The target is a DUF4219 domain-containing protein from Austropuccinia psidii MF-1.

Target sequence: MNEKTLEIKDISSIPILDGTNYGHWQMRMKIYLRSRDLLDVCEKSRINDASTSASNRWSKASFEAINIITTRLTERVFREIINSETIENSHLLWSKISEQYASKRAVNRGRV

Starting nanobody, numbered sequentially along the chain: QVKLEESGGGLVQAGRSLRLSCAASEHISSFVLMGWFRQAPGKERESVAVINFYINLPSYADSVKGRFTISRDNAKKTLYLQMNSLKPEDTAVYYCAAEGITSLASWSWGQGTQVTVSS

The predicted pose of the binder on its target:
Amino acid sequence: MNEKTLEIKDISSIPILDGTNYGHWQMRMKIYLRSRDLLDVCEKSRINDASTSASNRWSKASFEAINIITTRLTERVFREIINSETIENSHLLWSKISEQYASKRAVNRGRV
Amino acid sequence: QVKLEESGGGLVQAGRSLRLSCAASEHISSFVLMGWFRQAPGKERESVAVINFYINLPSYADSVKGRFTISRDNAKKTLYLQMNSLKPEDTAVYYCAAEGITSLASWSWGQGTQVTVSS
Repeated sequence: MNEKTLEIKDISSIPILDGTNYGHWQMRMKIYLRSRDLLDVCEKSRINDASTSASNRWSKASFEAINIITTRLTERVFREIINSETIENSHLLWSKISEQYASKRAVNRGRV
Repeated sequence: QVKLEESGGGLVQAGRSLRLSCAASEHISSFVLMGWFRQAPGKERESVAVINFYINLPSYADSVKGRFTISRDNAKKTLYLQMNSLKPEDTAVYYCAAEGITSLASWSWGQGTQVTVSS
């Protein structure tokens, strides 16, 4: 079986984030990103003093993570989250999604 | 319902080029992922080229990198696959497919177009 066919199947199993399902989206997205060694570039800041080699690896991984994450957003969420900073930095993208939708989850929990 | 229609397949000699077209019934904003897949006789369907329409980022199977190019014309609602330096191993039925942004997040598939590369 072709690896890219499996990759597309696996990515399609991640629900599309619509603002009501952050917990489910976040857990499946983390599992997927970790399996591809991409979770670190989402959870940790870019290394400013790194060698050219390390900086290039970060940038490639960051771009791949952004590509994956953006496929699992509704158009509305995409417009709310993506800007000139988050489109170029996976850590900023990941953090902004968490800030915007995890606080929604905290508010909903308080209403239970 | 999204409808996708491929065209441009045919018989071509190895080393030559073909351009496949995929006409979509809906505007590109209805899709997040769109791409080309192929299935050779007795083999499983495999991805050839896929593009993330939000950020206009293509990805390619290793076997076609440098030879195939995915592109689009938004005004015509058409996705293209430029296939250069064709090899007999590229012989397959080629399918256009798109994943919408609706809650179902399922793939829509065209009927396919045959590409046959003779040595």

All structures and binding effects described here come from structure prediction, not laboratory testing.

The first variant is I55Y, in the binder's CDR2, where isoleucine rests against target N67, F78 and I87. Its predicted effect on binding, judged against the starting design, is a large reduction. The model cannot place the binder reliably, perhaps because a rigid aromatic ring is too bulky for this largely hydrophobic patch.

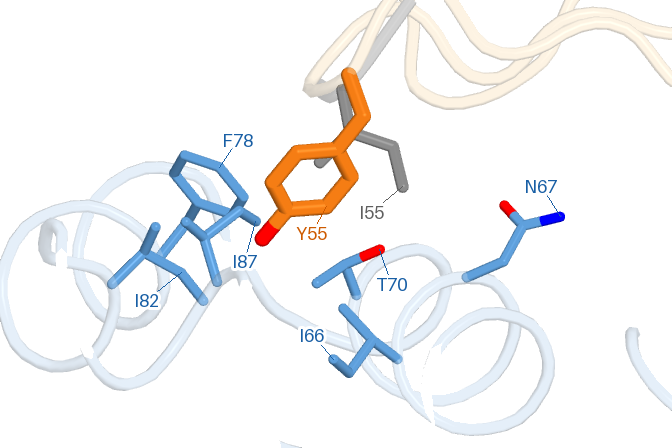
I55Y overlaid on the earlier pose near target N67, F78 and I87, with the old side chain gray, the new one orange and target residues blue. In every panel, a dashed line is a polar contact in that particular model; some don't hold up in repeat predictions, and the text doesn't count them.

Next, V32S/V50G/L57F changes a CDR1 valine touching target T71, a CDR2 valine with no steady partner, and a CDR2 leucine lying on target F63 and N67. In this variant, the predicted bond with the target is far weaker than in the starting design. No dependable complex emerges. Shrinking both valines could loosen the binder's own packing, though no edit is isolated.

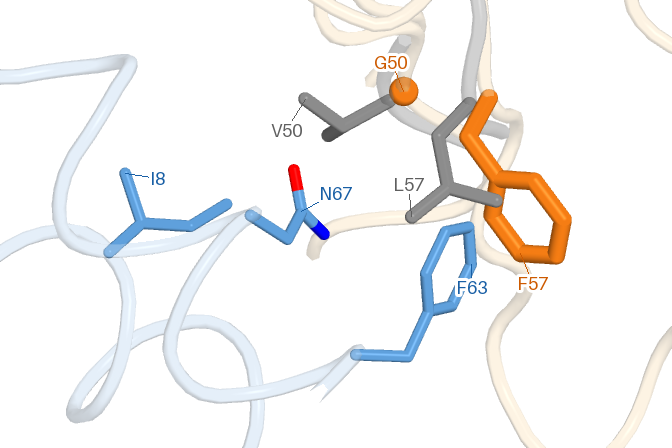
L57F and V50G overlaid on the earlier pose, with target I8, F63 and N67.

N52H/L57V/E99T alters that leucine and two polar residues. Binder N52, in CDR2, hydrogen-bonds to target N67 and T70 and touches T71, while E99, in CDR3, hydrogen-bonds to target S12 and forms a salt bridge with R72. The computed effect on binding is strongly negative. The docking becomes uncertain, plausibly because threonine has no charge and histidine cannot copy the amide's geometry.

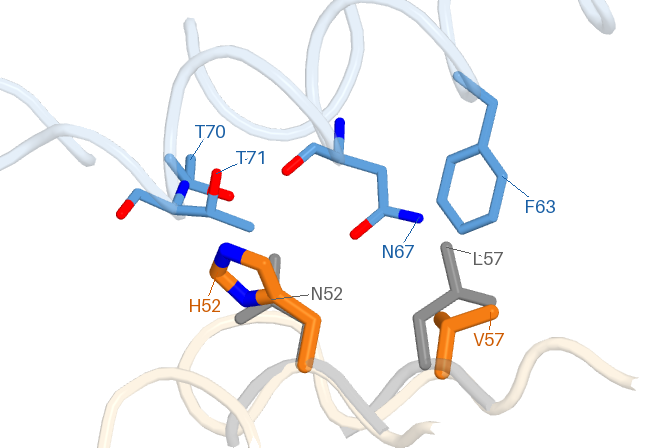
N52H and L57V overlaid on the earlier pose, with target F63, N67, T70 and T71.

Y54R replaces a CDR2 tyrosine that lies against target T70, E75 and F78 and hydrogen-bonds to the backbone of L73 and E75. Once it is made, the binder is predicted to grip more tightly than the starting design does. Arginine keeps the packing and the bond to target L73, and trades the E75 backbone bond for a salt bridge. Its long stem and charged tip probably suit a site with both aromatic and acidic neighbors. This becomes the best design so far.

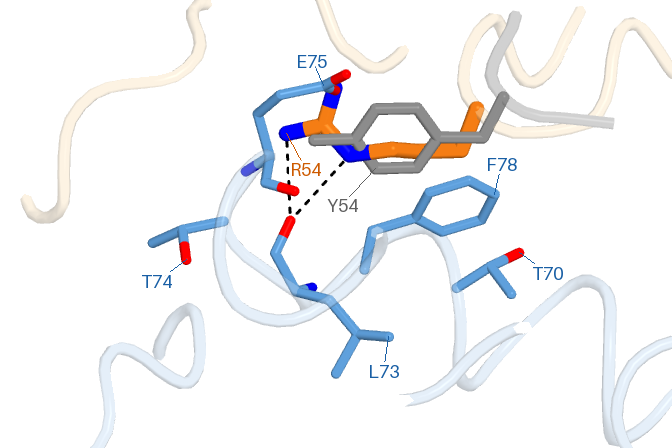
Y54R with target T70, L73, E75 and F78.

On that background, V32S/N52S/I55Y changes the binder's valine at target T71, its asparagine bonded to N67 and T70, and its isoleucine, now against N67, T70 and F78. The modelled effect on binding, relative to the best design so far, is a steep reduction. No reliable arrangement is found. I55Y was damaging alone and may be sufficient here.

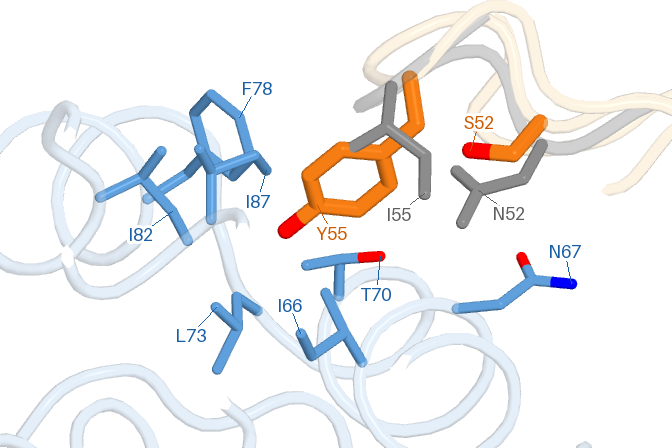
I55Y and N52S overlaid on the earlier pose, with target N67, T70 and F78.

I55K/L57Y/S59A edits three CDR2 residues that all meet target N67, the first two by packing and the serine by a hydrogen bond. The predicted bond with the target is much weaker than in the best design so far. The binder's position is unresolved. Putting a charge beside target F78 and removing the serine hydroxyl are both possible costs.

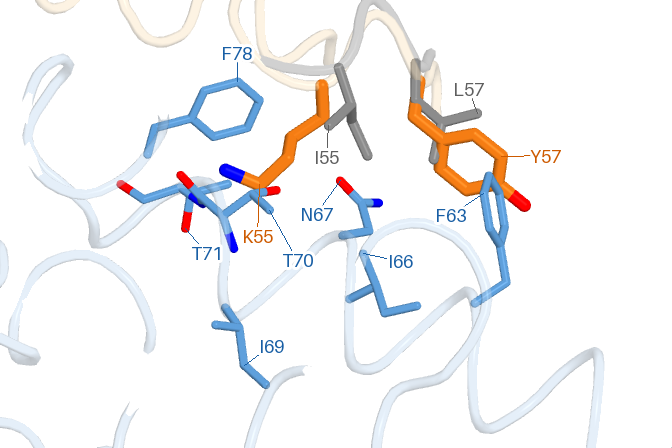
I55K and L57Y overlaid on the earlier pose, with target F63, N67 and F78.

S59Y changes only the serine that hydrogen-bonds to target N67. Its predicted effect on binding is sharply negative. Yet tyrosine keeps a hydrogen bond to that residue and adds packing against it and target L6, so the contacts do not explain the loss.

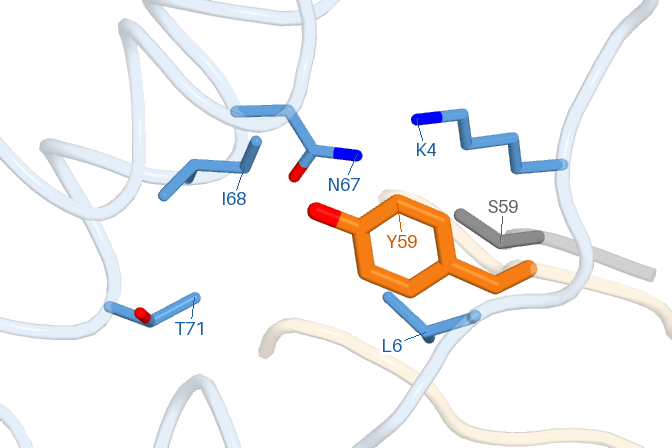
S59Y with target L6 and N67.

I55L swaps the isoleucine against target N67, T70 and F78 for its isomer. With this edit, the binder is expected to hold about as tightly as the best design so far. Leucine gives up target N67 and reaches I87, suggesting that the patch accepts either shape at this size. Isoleucine stays.

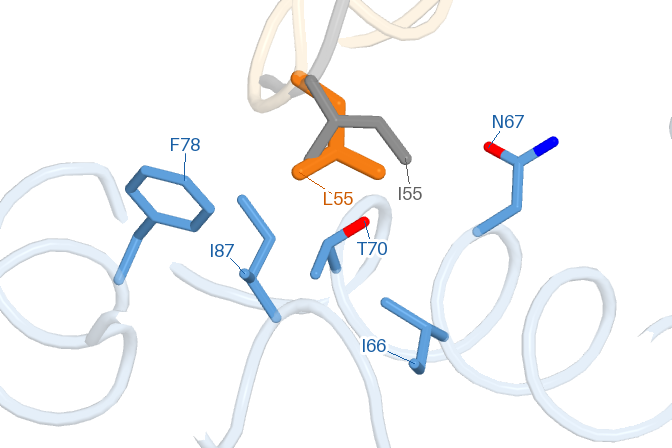
I55L with target N67, T70, F78 and I87.

V32Y/R54N/I55K replaces the binder's valine at target T71, its arginine paired with E75, and its isoleucine beside F78. The predicted effect on binding, judged against the best design so far, is a large reduction. The model offers no trustworthy complex. Asparagine cannot form the salt bridge, and lysine probably suits the hydrophobic patch poorly, but their shares are unknown.

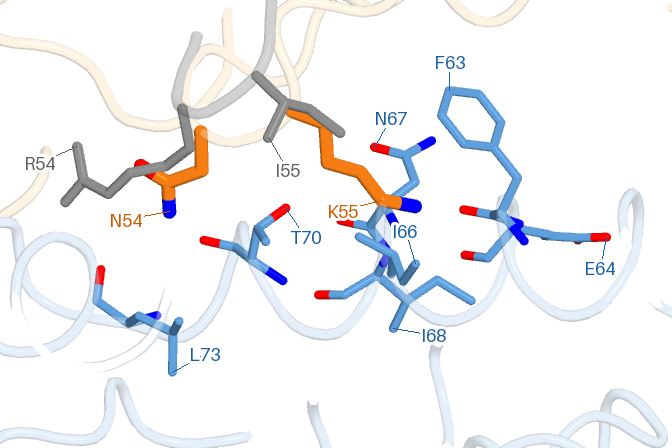
R54N and I55K overlaid on the earlier pose, with target N67, T70 and L73.

In F53L/L57Y/L104Q, only binder L57 has a steady partner beforehand, target N67; F53 in CDR2 and L104 in CDR3 have none. The variant's predicted bond with the target is stronger than in the best design so far. Binder Y57 covers target F63 as well as N67, while the other two new residues make no lasting contact. Binder R54 gains a hydrogen bond to the target T70 backbone but loses packing on T70 and E75, and binder I55 leaves T70. Aromatic contact with target F63 may help, although credit belongs to the set. All three edits are carried forward.

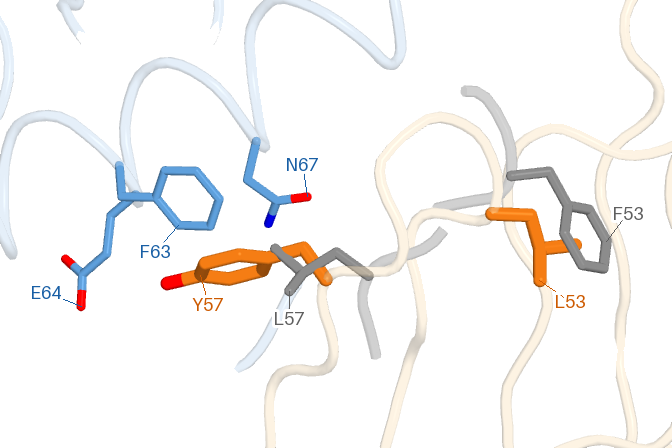
L57Y and F53L with target F63, E64 and N67.

N52F/R54G/T102E changes the binder's asparagine bonded to target N67 and T70, its arginine spanning T70, L73, E75 and F78, and a CDR3 threonine that grazes I16. The computed effect on binding is heavily negative. The binding mode is uncertain, likely because neither phenylalanine nor glycine can supply the side-chain hydrogen bonds being removed.

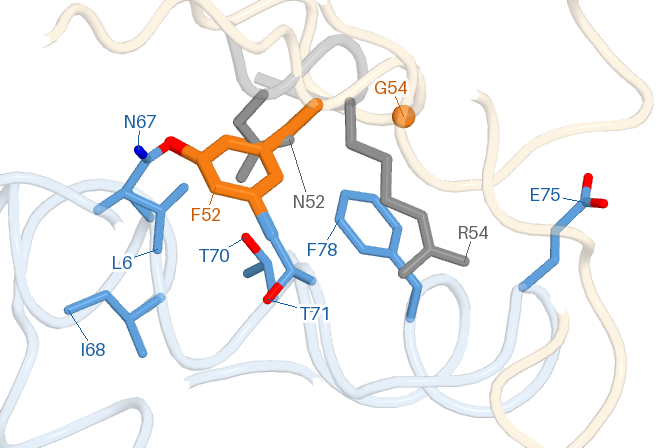
N52F and R54G with target N67, T70, E75 and F78.

W107F replaces a CDR3 tryptophan that sits on target I8 and hydrogen-bonds to S12. Once it is made, the binder is predicted to grip more loosely than the best design so far. Phenylalanine keeps target I8 but has no donor for S12, and binder W109 loses its own contact with I8. These losses seem to outweigh a new bond from binder R54 to the target T74 backbone and the return of binder I55 to target T70. Tryptophan stays.

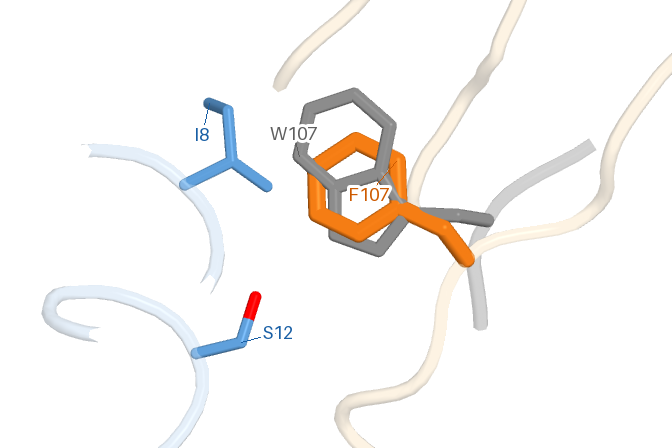
W107F with target I8 and S12.

V32T/I55G/E99S alters the binder's contact with target T71, its packing against N67, F78 and I87, and its salt bridge to R72. The expected effect on binding, against the best design so far, is a severe reduction. No convincing placement results. Glycine would leave the hydrophobic patch uncovered, and serine cannot balance the arginine's charge.

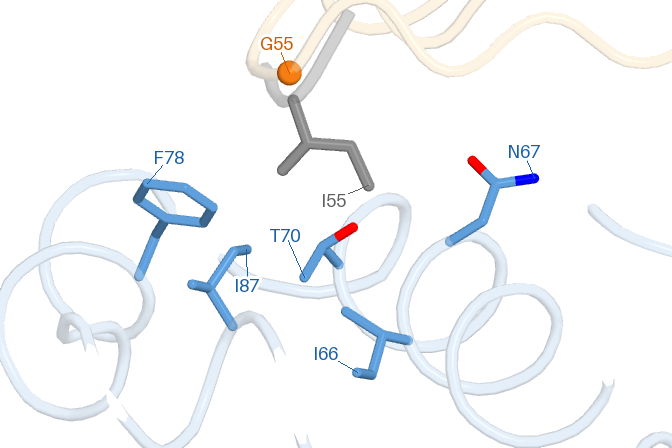
I55G overlaid on the earlier pose, with target N67, F78 and I87.

R54I/S59H/E99L replaces the binder residues paired with target E75 and R72, along with the serine, which now hydrogen-bonds to target T5. Here the modelled bond with the target is far weaker than in the best design so far. The complex is poorly defined, and losing both salt bridges together is a plausible cause.

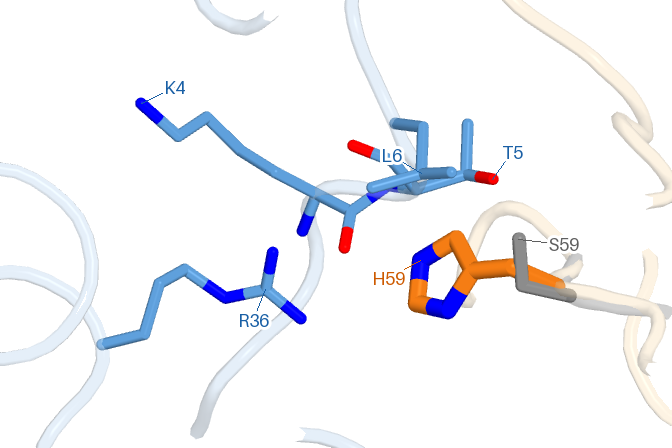
S59H overlaid on the earlier pose, with target K4, T5 and L6.

I55T/E99Y/W107F edits the binder's isoleucine at target F78 and I87, its glutamate at R72, and its tryptophan at I8 and S12. The predicted effect on binding is strongly negative. The model cannot settle on an arrangement, possibly because three separate contact sites are disturbed at once.

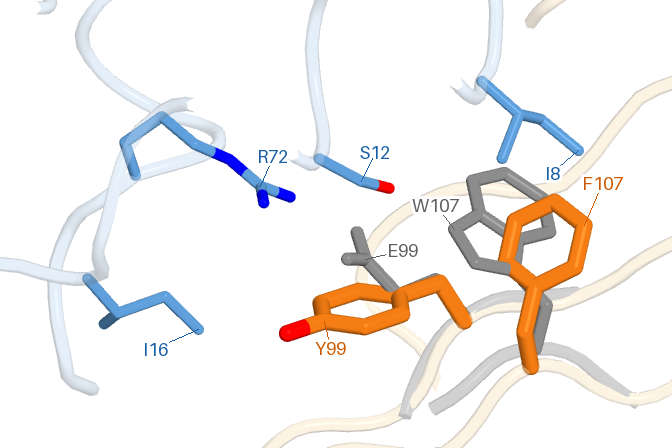
E99Y and W107F overlaid on the earlier pose, with target I8, S12 and R72.

I101R changes a CDR3 isoleucine that only brushes target E75. With it, the binder is expected to grip about as tightly as the best design so far. Arginine forms a salt bridge with target E75, and binder framework K65 gains one with target E3. Exposed ion pairs may barely repay the cost of shedding water. The edit is not kept.

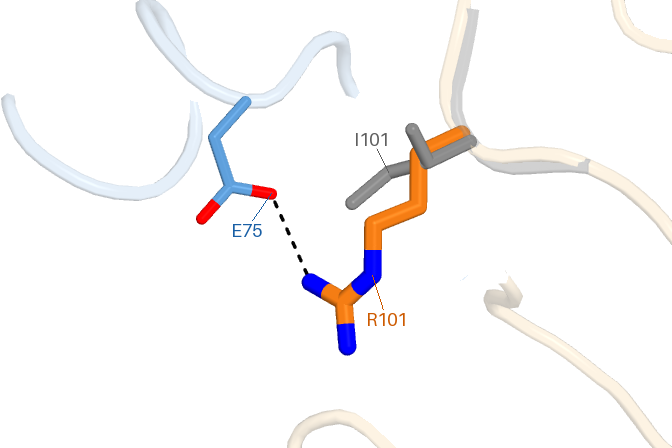
I101R with target E75.

I101R/A105G/W107F combines that edit near target E75 with changes to a CDR3 alanine skimming target I16 and the tryptophan at target I8 and S12. Its predicted effect on binding, judged against the best design so far, is an improvement. Binder R101 both packs and pairs with target E75, F107 retains only target I8, and G105 has no steady partner. Elsewhere, binder Q104 meets target I16, S59 gains a backbone hydrogen bond with target T5, and K65 pairs with target E3. Since I101R alone was neutral and W107F alone harmful, glycine may let the loop settle differently, but A105G is never tried alone. All three edits are kept.

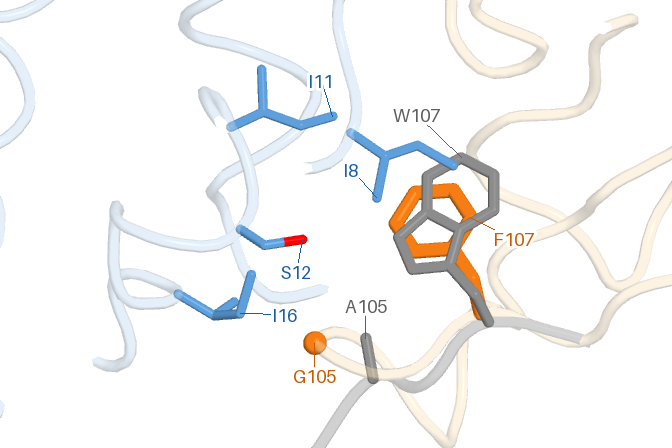
W107F and A105G with target I8, S12 and I16.

This variant, F53L/Y54R/L57Y/I101R/L104Q/A105G/W107F relative to the start, is the best overall, with a confidently modelled interface and far better predicted binding.

Final sequence: QVKLEESGGGLVQAGRSLRLSCAASEHISSFVLMGWFRQAPGKERESVAVINLRINYPSYADSVKGRFTISRDNAKKTLYLQMNSLKPEDTAVYYCAAEGRTSQGSFSWGQGTQVTVSS

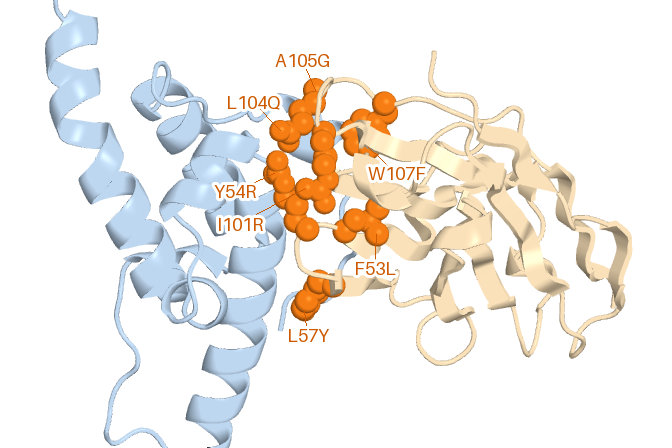
The final complex, with the target pale blue, the binder pale orange and side chains that differ from the start as orange spheres.

The predictions favor a binder whose CDR2 covers the target from N67 to F78. Arginine at binder position 54 pairs with target E75 and bonds to nearby backbone, isoleucine or leucine at 55 covers target F78 and I87, and tyrosine at 57 fits against target N67. Binder N52 supplies hydrogen bonds to target N67 and T70, V32 touches target T71, and E99 pairs with target R72. Every variant changing those three fares much worse, though always with other edits present.

Near the target's N-terminus, the predictions favor a small polar serine at binder position 59, beside target T5, and aromatic side chains at 37, 107 and 109 around target I8. They argue against tyrosine at binder 55 or 59 and against giving up the salt bridges from 54 and 99. Phenylalanine at 107 is favored only together with R101 and G105, so these CDR3 edits are best judged as a group.